# Side-chain swaps in a nanobody against a protein-tyrosine-phosphatase

Target, a protein-tyrosine-phosphatase from Eubacteriales: MTGYWDIHNHILPGVDDGSGCMRETMEMLEEEYRQGVRHIVFTPHYRRGMFAIPREEIQTVYARVCEMAADRFPEMEFYLGCEYYIHSDASVERLRGNPKYYMAGSRTVLMEFAYEASYAWIMQTVSEVRQMGLQPVVAHAERYECLYKGRDRVAELKTQGAYIQINCESILGKCGRKAKHFCMKLLKEDQIDLMASDAHDTEYRIVNIREAAELISRKFGQEKVETIFIHIPKKIILT

Starting nanobody, numbered sequentially along the chain: EVQLVESGGGLVQAGGSLRLSCVASGIIIDDSYLAWYRQPPGNERDWVATILDDFKMYADSVKGRFTVSRDNAKNTLYLQMNSLEPEDTATYYCWDAVHKIWGQGTLVTVSS

Here is the predicted structure of the unmutated complex.
Amino acid sequence: MTGYWDIHNHILPGVDDGSGCMRETMEMLEEEYRQGVRHIVFTPHYRRGMFAIPREEIQTVYARVCEMAADRFPEMEFYLGCEYYIHSDASVERLRGNPKYYMAGSRTVLMEFAYEASYAWIMQTVSEVRQMGLQPVVAHAERYECLYKGRDRVAELKTQGAYIQINCESILGKCGRKAKHFCMKLLKEDQIDLMASDAHDTEYRIVNIREAAELISRKFGQEKVETIFIHIPKKIILT
Amino acid sequence: EVQLVESGGGLVQAGGSLRLSCVASGIIIDDSYLAWYRQPPGNERDWVATILDDFKMYADSVKGRFTVSRDNAKNTLYLQMNSLEPEDTATYYCWDAVHKIWGQGTLVTVSS
């Protein structure tokens, strides 16, 4: 099957803790293409104090990757997004009217929190981002300790208008049994909107979209695969 | 054993120049995207410059004054800093994107 979206990855070279060179970037794109991915939203980290190269310079790197990739992957479509780190009221307020932090030309924001962030902080942020007329996506929700506590916290975030994204590596067991069990529970409860590779390299945190899609197809059916990997991504990025 | 070591920092008068070096040991950096960051006293670490093969990018605050370069034979990244201003005072760090490691930093102090 082809036509998958990967809406969360660190494939752009040299701009964060993901790919370190153009050769590694091209290898990762080749693997995406081989696995049936046809739409890639590059989401380099934006986190003041660590990785905060201005969007204009990220755009230059993005353009160079697209130029090199065009002949190699003729059916691949590329978009530029951001994995935006939320750590303060100032970081939340910075999103207002600043589309350089959004996913491509959409009003969608891929939001990352500290792993030990409080539930109250995540919920407050979702509510505030919604009030700005933006669509929040909670990145790799299975990494936040607070969401494992309590009975219905992910459902409550969705009720406040968040989309929930989990990493493919988590359902494949690469982040331990606890994370896998949590993700499978959320899938059974129909609480997951998006899955993505969160790929960083070619050795340890790799592109794994096909294996994840095959697992979802076996456990939940092909319609769930198309919803998570195609329809919802298309909705939040293109409309 | 694997490390990046910055050097060349120090005290300099405004308008002066410094050249920072970042020497890699235990790894080869010639294929890496390499960057300089700086952390002003009491502030967050900020991006300064990146070198991507022959392509170079600079923060607006340093364009025209700073030049990043590398010498692969010496396994070394450089930052040439000209027309220094007090606002350039910071600890300067190098970063190797392939190996995902930081140096320990070198302090640059620019006096009025």
């Amino acid at each position: 099957m082809t036509g998958y979206w990967d809406i969360h990855n660190h494939i752009l070279p040299g701009v964060d803790d993901g790919s370190g060179c153009m050769r590694e970037t091209m290898e990762m794109l080749e693997e995406e293409y081989r696995q049936g991915v046809r739409h890639i939203v590059f989401t380099p980290h934006y986190r003041r104090g660590m990785f905060a190269i201005p969007r204009e310079e990220i755009q230059t790197v993005y353009a160079r990757v697209c130029e090199m990739a065009a002949d190699r992957f003729p059916e691949m479509e590329f978009y530029l997004g951001c994995e935006y780190y939320i750590h303060s009221d100032a970081s939340v307020e910075r999103l207002r009217g600043n589309p350089k932090y959004y996913m491509a030309g959409s009003r969608t924001v891929l939001m990352e929190f500290a792993y030990e962030a409080s539930y109250a902080w995540i919920m407050q942020t979702v509510s505030e981002v919604r009030q700005m007329g933006l669509q929040p996506v909670v990145a790799h929700a299975e990494r936040y300790e607070c969401l494992y506590k309590g009975r219905d916290r992910v459902a409550e975030l969705k009720t406040q208008g968040a989309y929930i994204q989990i990493n493919c590596e988590s359902i494949l067991g690469k982040c331990g049994r606890k994370a896998k069990h949590f993700c499978m529970k959320l899938l059974k409860e129909d609480q997951i909107d998006l899955m993505a590779s969160d790929a960083h390299d070619t050795e340890y945190r790799i592109v794994n979209i096909r294996e994840a899609a095959e697992l979802i197809s076996r456990k939940f059916g092909q319609e769930k695969v198309e919803t998570i990997f195609i329809h919802i991504p298309k909705k939040i990025i293109l409309t | 054993e694997v490390q990046l070591v910055e050097s060349g920092g120090g005290l300099v008068q405004a308008g002066g120049s410094l050249r920072l070096s970042c020497v890699a040991s235990g790894i080869i950096i010639d294929d890496s995207y390499l960057a300089w960051y700086r952390q002003p006293p009491g502030n967050e670490r900020d991006w300064v410059a990146t070198i991507l093969d022959d392509f170079k990018m600079y923060a607006d605050s340093v364009k025209g004054r700073f030049t990043v370069s590398r010498d692969n034979a010496k396994n070394t990244l450089y930052l040439q800093m000209n027309s220094l201003e007090p606002e350039d005072t910071a600890t300067y760090y190098c970063w190797d994107a392939v190996h995902k490691i930081w140096g320990q930093g070198t302090l640059v102090t620019v006096s009025s």

All structures and effects on binding are computed predictions, not measurements.

## Step 1: M57N+K100R

Binder M57, in CDR2, rests against target E57 and V61. K100, in CDR3, lies against target D17 and G18 and hydrogen-bonds to the G18 backbone.

The mutant's predicted binding is greatly enhanced, and it becomes the incumbent, the best design so far. Binder N57, Y33 and T50 all gain hydrogen bonds to target E57, and R100 bonds to the backbone of target D17 and G18, although binder E44 loses its salt bridge to target R48. Better polar partners for the target's glutamate may explain the gain, but this step cannot separate the swaps.

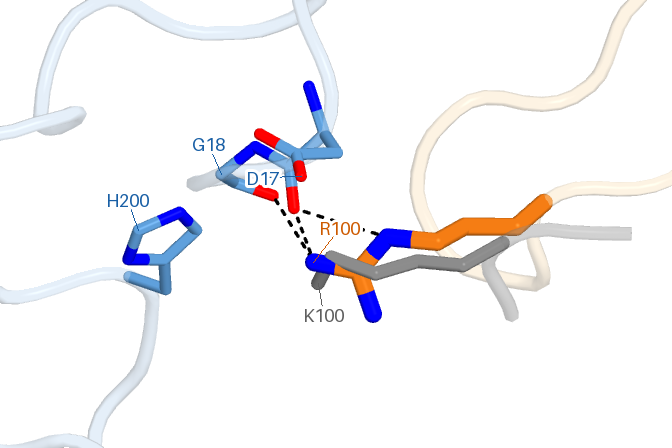
K100R, old side chain gray and new orange, with target D17, G18 and H200 in blue. Each close-up shows one of several predicted models, with close polar atoms joined by dashes; the discussion ignores those that don't recur across predictions.

## Step 2: L52I+A97Y+R100T

Binder L52, in CDR2, touches target P13, C21 and M22. In CDR3, A97 sits against target G20, and R100 bonds to the backbone of target D17 and G18.

The model indicates severely impaired binding, with no reliable placement, so the incumbent stays. Tyrosine may crowd the glycine, or threonine may fall short of the loop.

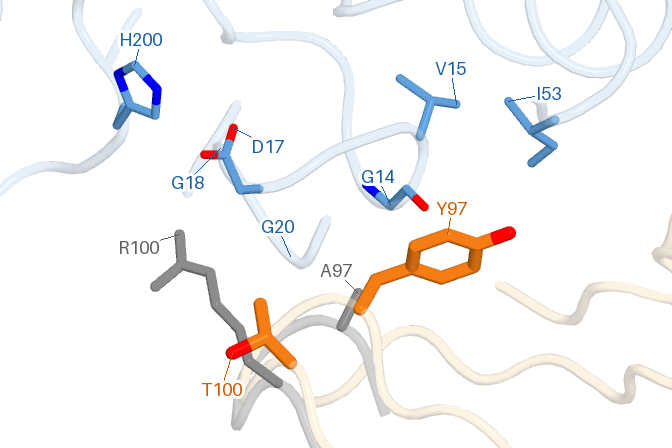
A97Y and R100T overlaid on the incumbent's pose, near target G14, D17, G18 and G20.

## Step 3: F55I+R100K

Binder F55, in CDR2, leans on helical target T60, while R100 holds the backbone of target D17 and G18.

Given these swaps, the binder is predicted to bind far worse, and both are dropped. No dependable complex emerges. Lysine already reached the loop in the starting design, so suspicion falls on losing the broad aromatic ring.

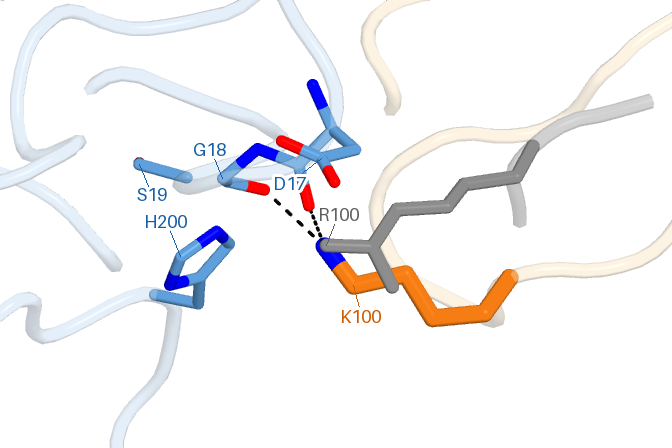
R100K beside target D17, G18 and S19.

## Step 4: Y33Q

Binder Y33, in CDR1, covers target P13 and G14, hydrogen-bonds to target E57, and pairs backbone to backbone with target G20.

Y33Q makes predicted binding much weaker, leaving the binding mode unresolved, and is rejected. Glutamine can form hydrogen bonds but probably cannot replace a flat ring laid against proline and glycine.

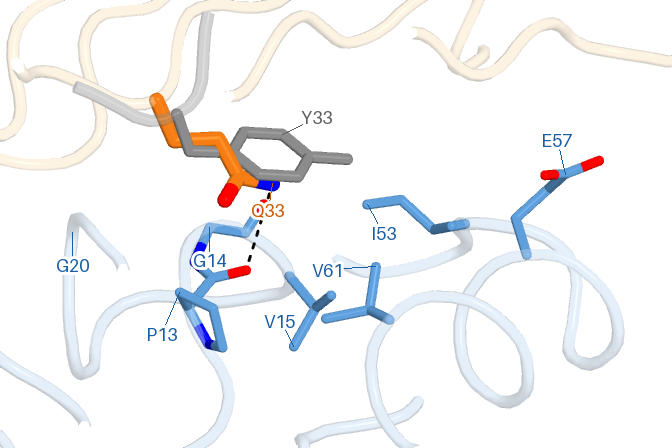
Y33Q among target P13, G14, G20 and E57.

## Step 5: Y33H+R100N

Binder Y33 spans target P13, G14 and E57, and R100 reaches the backbone of target D17 and G18.

The variant shows far poorer predicted binding and no trustworthy orientation, so the incumbent stands. Both replacements are shorter, and either might fail to reach the old partners.

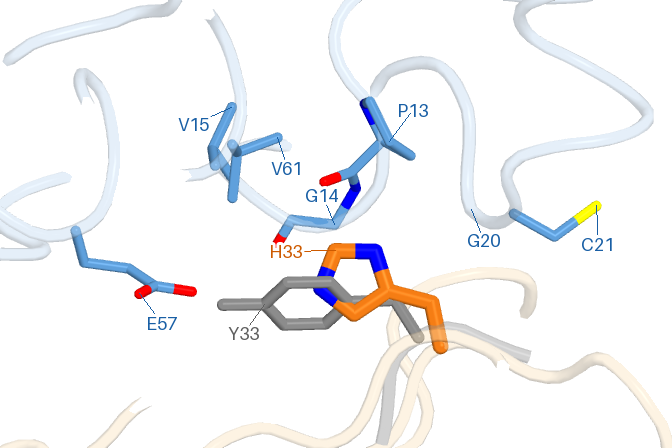
Y33H overlaid on the incumbent's pose, near target P13, G14, G20 and E57.

## Step 6: N57L

Binder N57 hydrogen-bonds to target E57.

With N57L, the binder appears in the model to bind much less tightly, and the swap is set aside. The pose becomes uncertain. Leucine cannot make that hydrogen bond, which may matter with this particular set of neighbors.

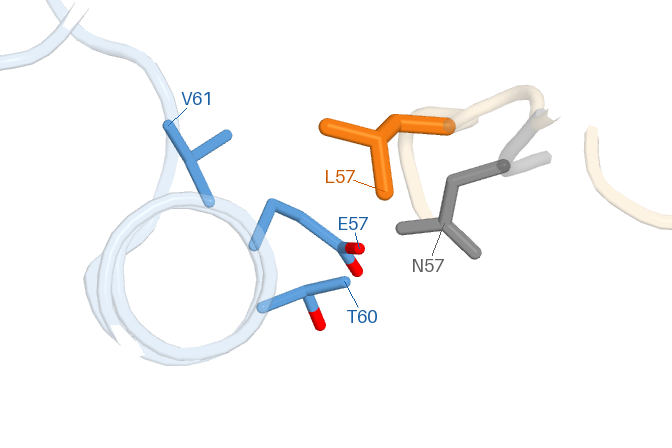
N57L beside target E57, T60 and V61.

## Step 7: Y33N+D53E

Binder Y33 lies over target P13 and G14, whereas D53, in CDR2, only grazes target M22.

Predicted binding is sharply diminished, with no credible docking, and neither swap is kept. Losing the ring is the likelier cause, given step 4, though D53E is not tested alone.

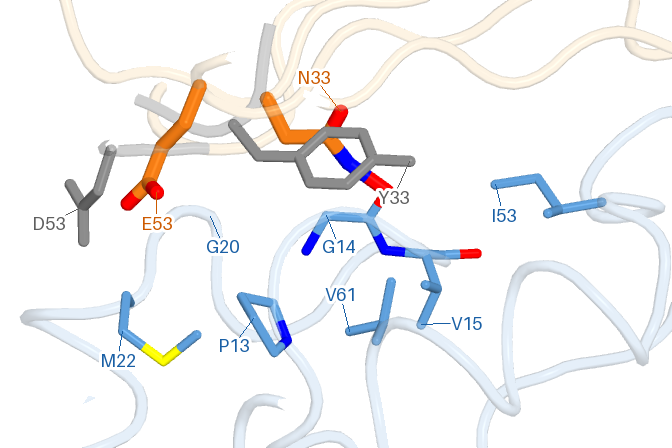
Y33N and D53E with target P13, G14, G20 and M22.

## Step 8: S32Y

Binder S32, in CDR1, brushes target G20 and C21.

The model points to badly impaired binding and settles on no convincing complex, so serine stays. Its light contacts explain little, but there may be no room for a large ring.

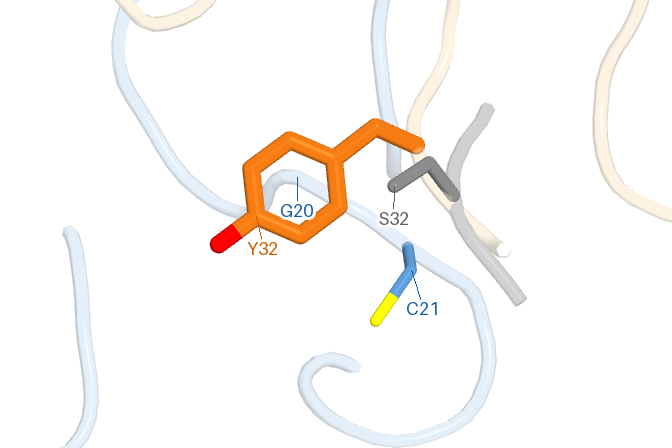
S32Y next to target G20 and C21.

## Step 9: N57K+V98T

Binder N57 bonds to target E57, and V98, in CDR3, nestles against target G20 and C21.

With this pair, the binder is expected to bind far worse. No reliable arrangement is found, and the incumbent remains. Lysine's charge suits a glutamate, but its length may not; alternatively, threonine's hydroxyl may spoil a nonpolar contact.

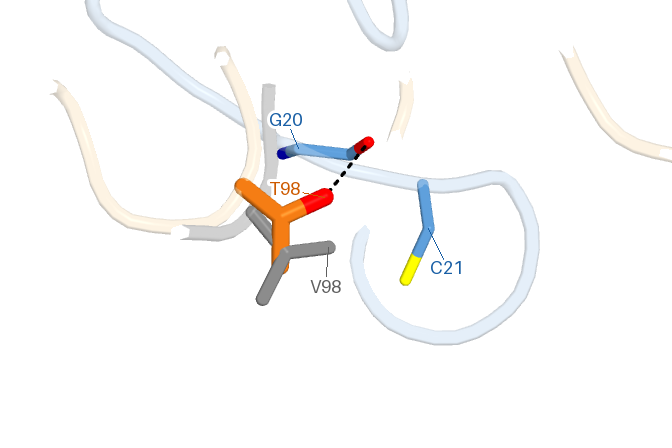
V98T next to target G20 and C21.

## Step 10: A97T

The methyl group of binder A97 sits against target G20.

A97T makes predicted binding much weaker, with an uncertain pose, and is discarded. Glycine lets a partner approach its backbone closely, so even a modest branch may obstruct the fit.

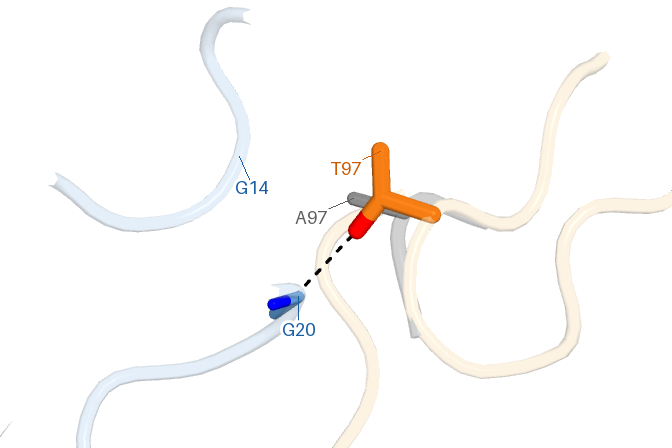
A97T near target G14 and G20.

## Step 11: Y33L+A97H+R100H

Binder Y33 touches target P13, G14, G20 and E57; A97 meets target G20; and R100 bonds to target D17 and G18.

The variant shows far poorer predicted binding and cannot be placed reliably, so it is dropped. Losing tyrosine and enlarging alanine each echo earlier setbacks, but no single swap can be blamed.

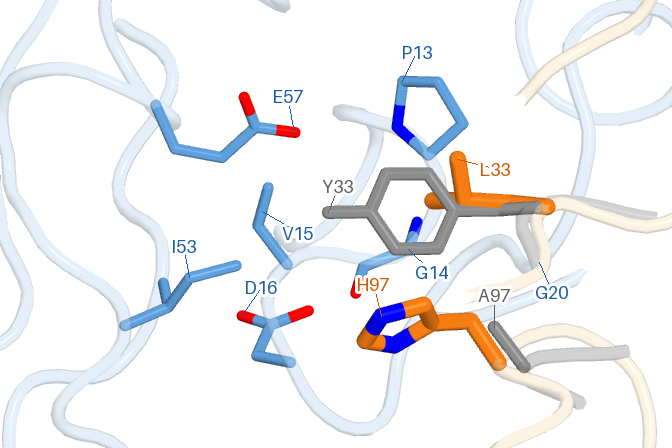
Y33L and A97H overlaid on the incumbent's pose, near target P13, G14, G20 and E57.

## Step 12: Y33W+L52Y

Binder Y33 and L52 both touch target P13, with L52 extending to target C21 and M22.

With both enlarged, the binder appears in the model to bind much less tightly, lacking any dependable pose. The incumbent holds. Tryptophan may be too bulky, or the enlarged residues may compete for space.

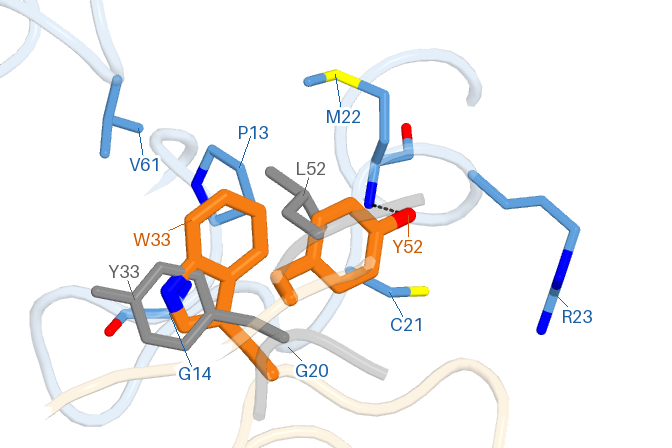
Y33W and L52Y around target P13, G20, C21 and M22.

## Step 13: D31V+A97Y+R100Y

Binder D31, in CDR1, forms a salt bridge with target R23. A97 and R100 contact the target loop running from D17 to G20.

Predicted binding is greatly diminished, no credible complex forms, and all three swaps are rejected. The lost charge pair or the added bulk could be responsible.

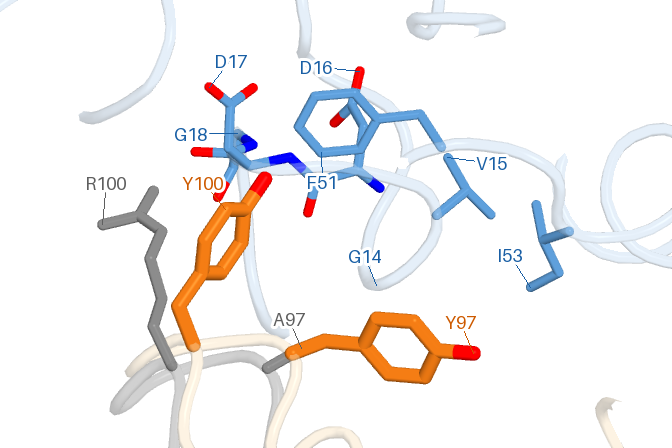
A97Y and R100Y overlaid on the incumbent's pose, near target G14, D16, D17 and G18.

## Step 14: R100K

Binder R100 hydrogen-bonds to the backbone of target D17 and G18.

The model predicts improved binding, and this variant becomes the incumbent. K100 lies along target D17 and keeps the bond to G18. The contacts do not explain why lysine does better. This design differs from the start only by M57N, which therefore earns the credit for step 1; the result also implicates F55I in step 3.

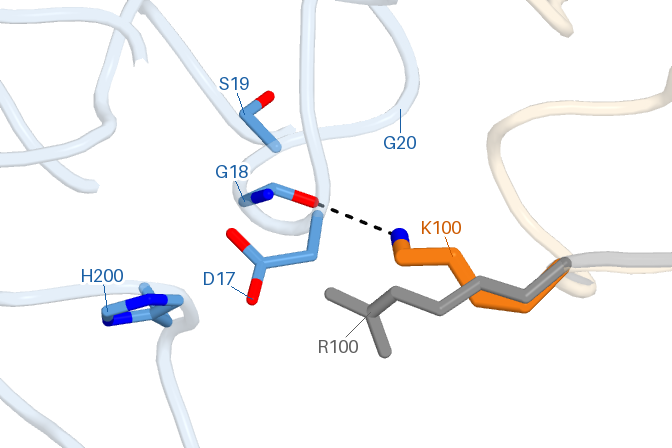
R100K beside target D17, G18, S19 and G20.

## Step 15: L52Y+N57L+V98L

In the incumbent, binder L52 touches target M22, N57 bonds to target E57, and V98 rests on target G20 and C21.

Given these swaps, the binder is predicted to bind better, and all three are carried forward. Y52 covers target C21 and M22 and hydrogen-bonds to the M22 backbone. L57 meets target T60, and L98 keeps valine's partners. Binder Y33 and T50 lose their bonds to target E57, but Y33 now fits against target G20 and C21, and binder E44 regains contact with target R48.

Closer packing and the new backbone bond plausibly outweigh the lost polar network, though no swap is isolated. N57L and L52Y both appeared in earlier setbacks, so their effects seem to depend on the residues around them.

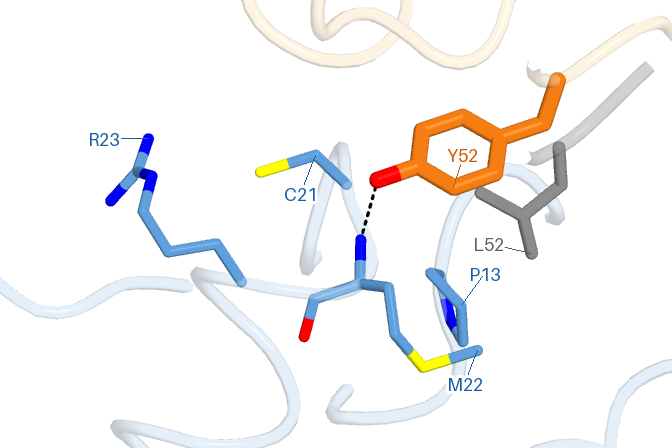
L52Y with target P13, C21, M22 and R23.

## Step 16: Y52G+F55G+L98I

Binder Y52 engages target C21 and M22, F55 spreads across target T60, V61 and R64, and L98 touches target G20 and C21.

These swaps make predicted binding weaker, and the incumbent stays. G52 has no persistent contact and G55 only skims target R64, while I98 keeps leucine's partners. Binder D54 gains a salt bridge to target R64, which apparently cannot compensate for two missing rings.

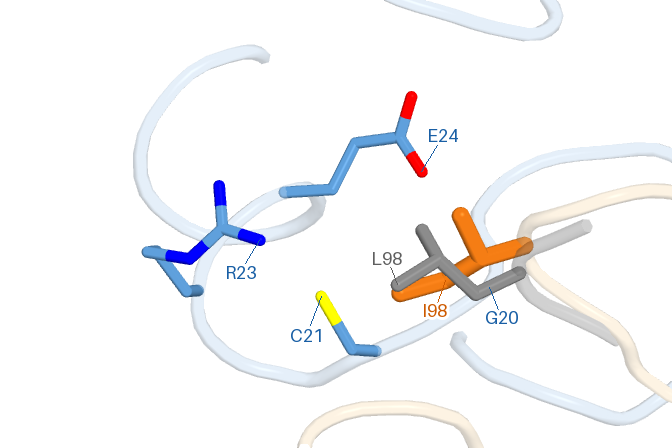
L98I near target G20, C21, R23 and E24.

## What the predictions favor

The best design comes from step 15 and carries L52Y+M57L+V98L relative to the start. Its predicted binding is far better than the start's, and its interface is modelled with confidence.

Final sequence: EVQLVESGGGLVQAGGSLRLSCVASGIIIDDSYLAWYRQPPGNERDWVATIYDDFKLYADSVKGRFTVSRDNAKNTLYLQMNSLEPEDTATYYCWDALHKIWGQGTLVTVSS

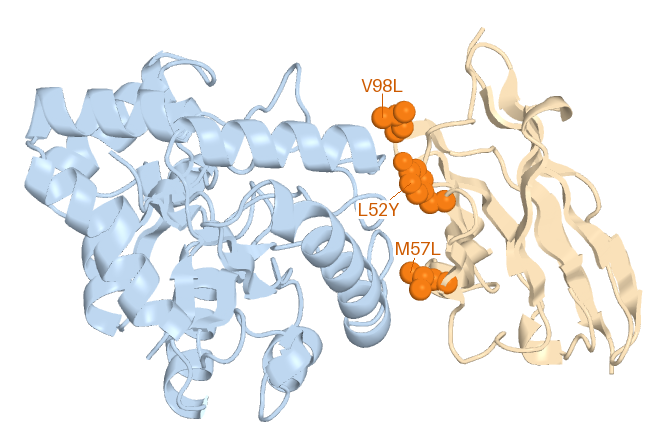
The final complex, target pale blue and binder pale orange, with side chains that differ from the start as orange spheres.

The predictions favor a close fit to the target's glycine-rich loop, from P13 to G20, and the adjoining C21 and M22. On the binder, that means tyrosine at 33, small residues at 32 and 97, an aliphatic residue at 98, and lysine in preference to arginine at 100, reaching the target G18 backbone.

Aromatic binder residues at 52 and 55 suit target M22 and the helix bearing T60, V61 and R64. Binder position 57 depends on context: asparagine bonds to target E57, while leucine is favored in the company of Y52, L98 and K100.

The binder's framework also contributes, although no step varies it. W47 lies against target I53, P54 and E57, and W102 joins CDR3's W95 at target F51. Binder E44 and K63 form salt bridges with target R48 and E57, respectively.

The predictions argue against replacing binder Y33, adding bulk at 32 or 97, stripping the CDR2 rings, or assuming that a swap behaves alike in every background.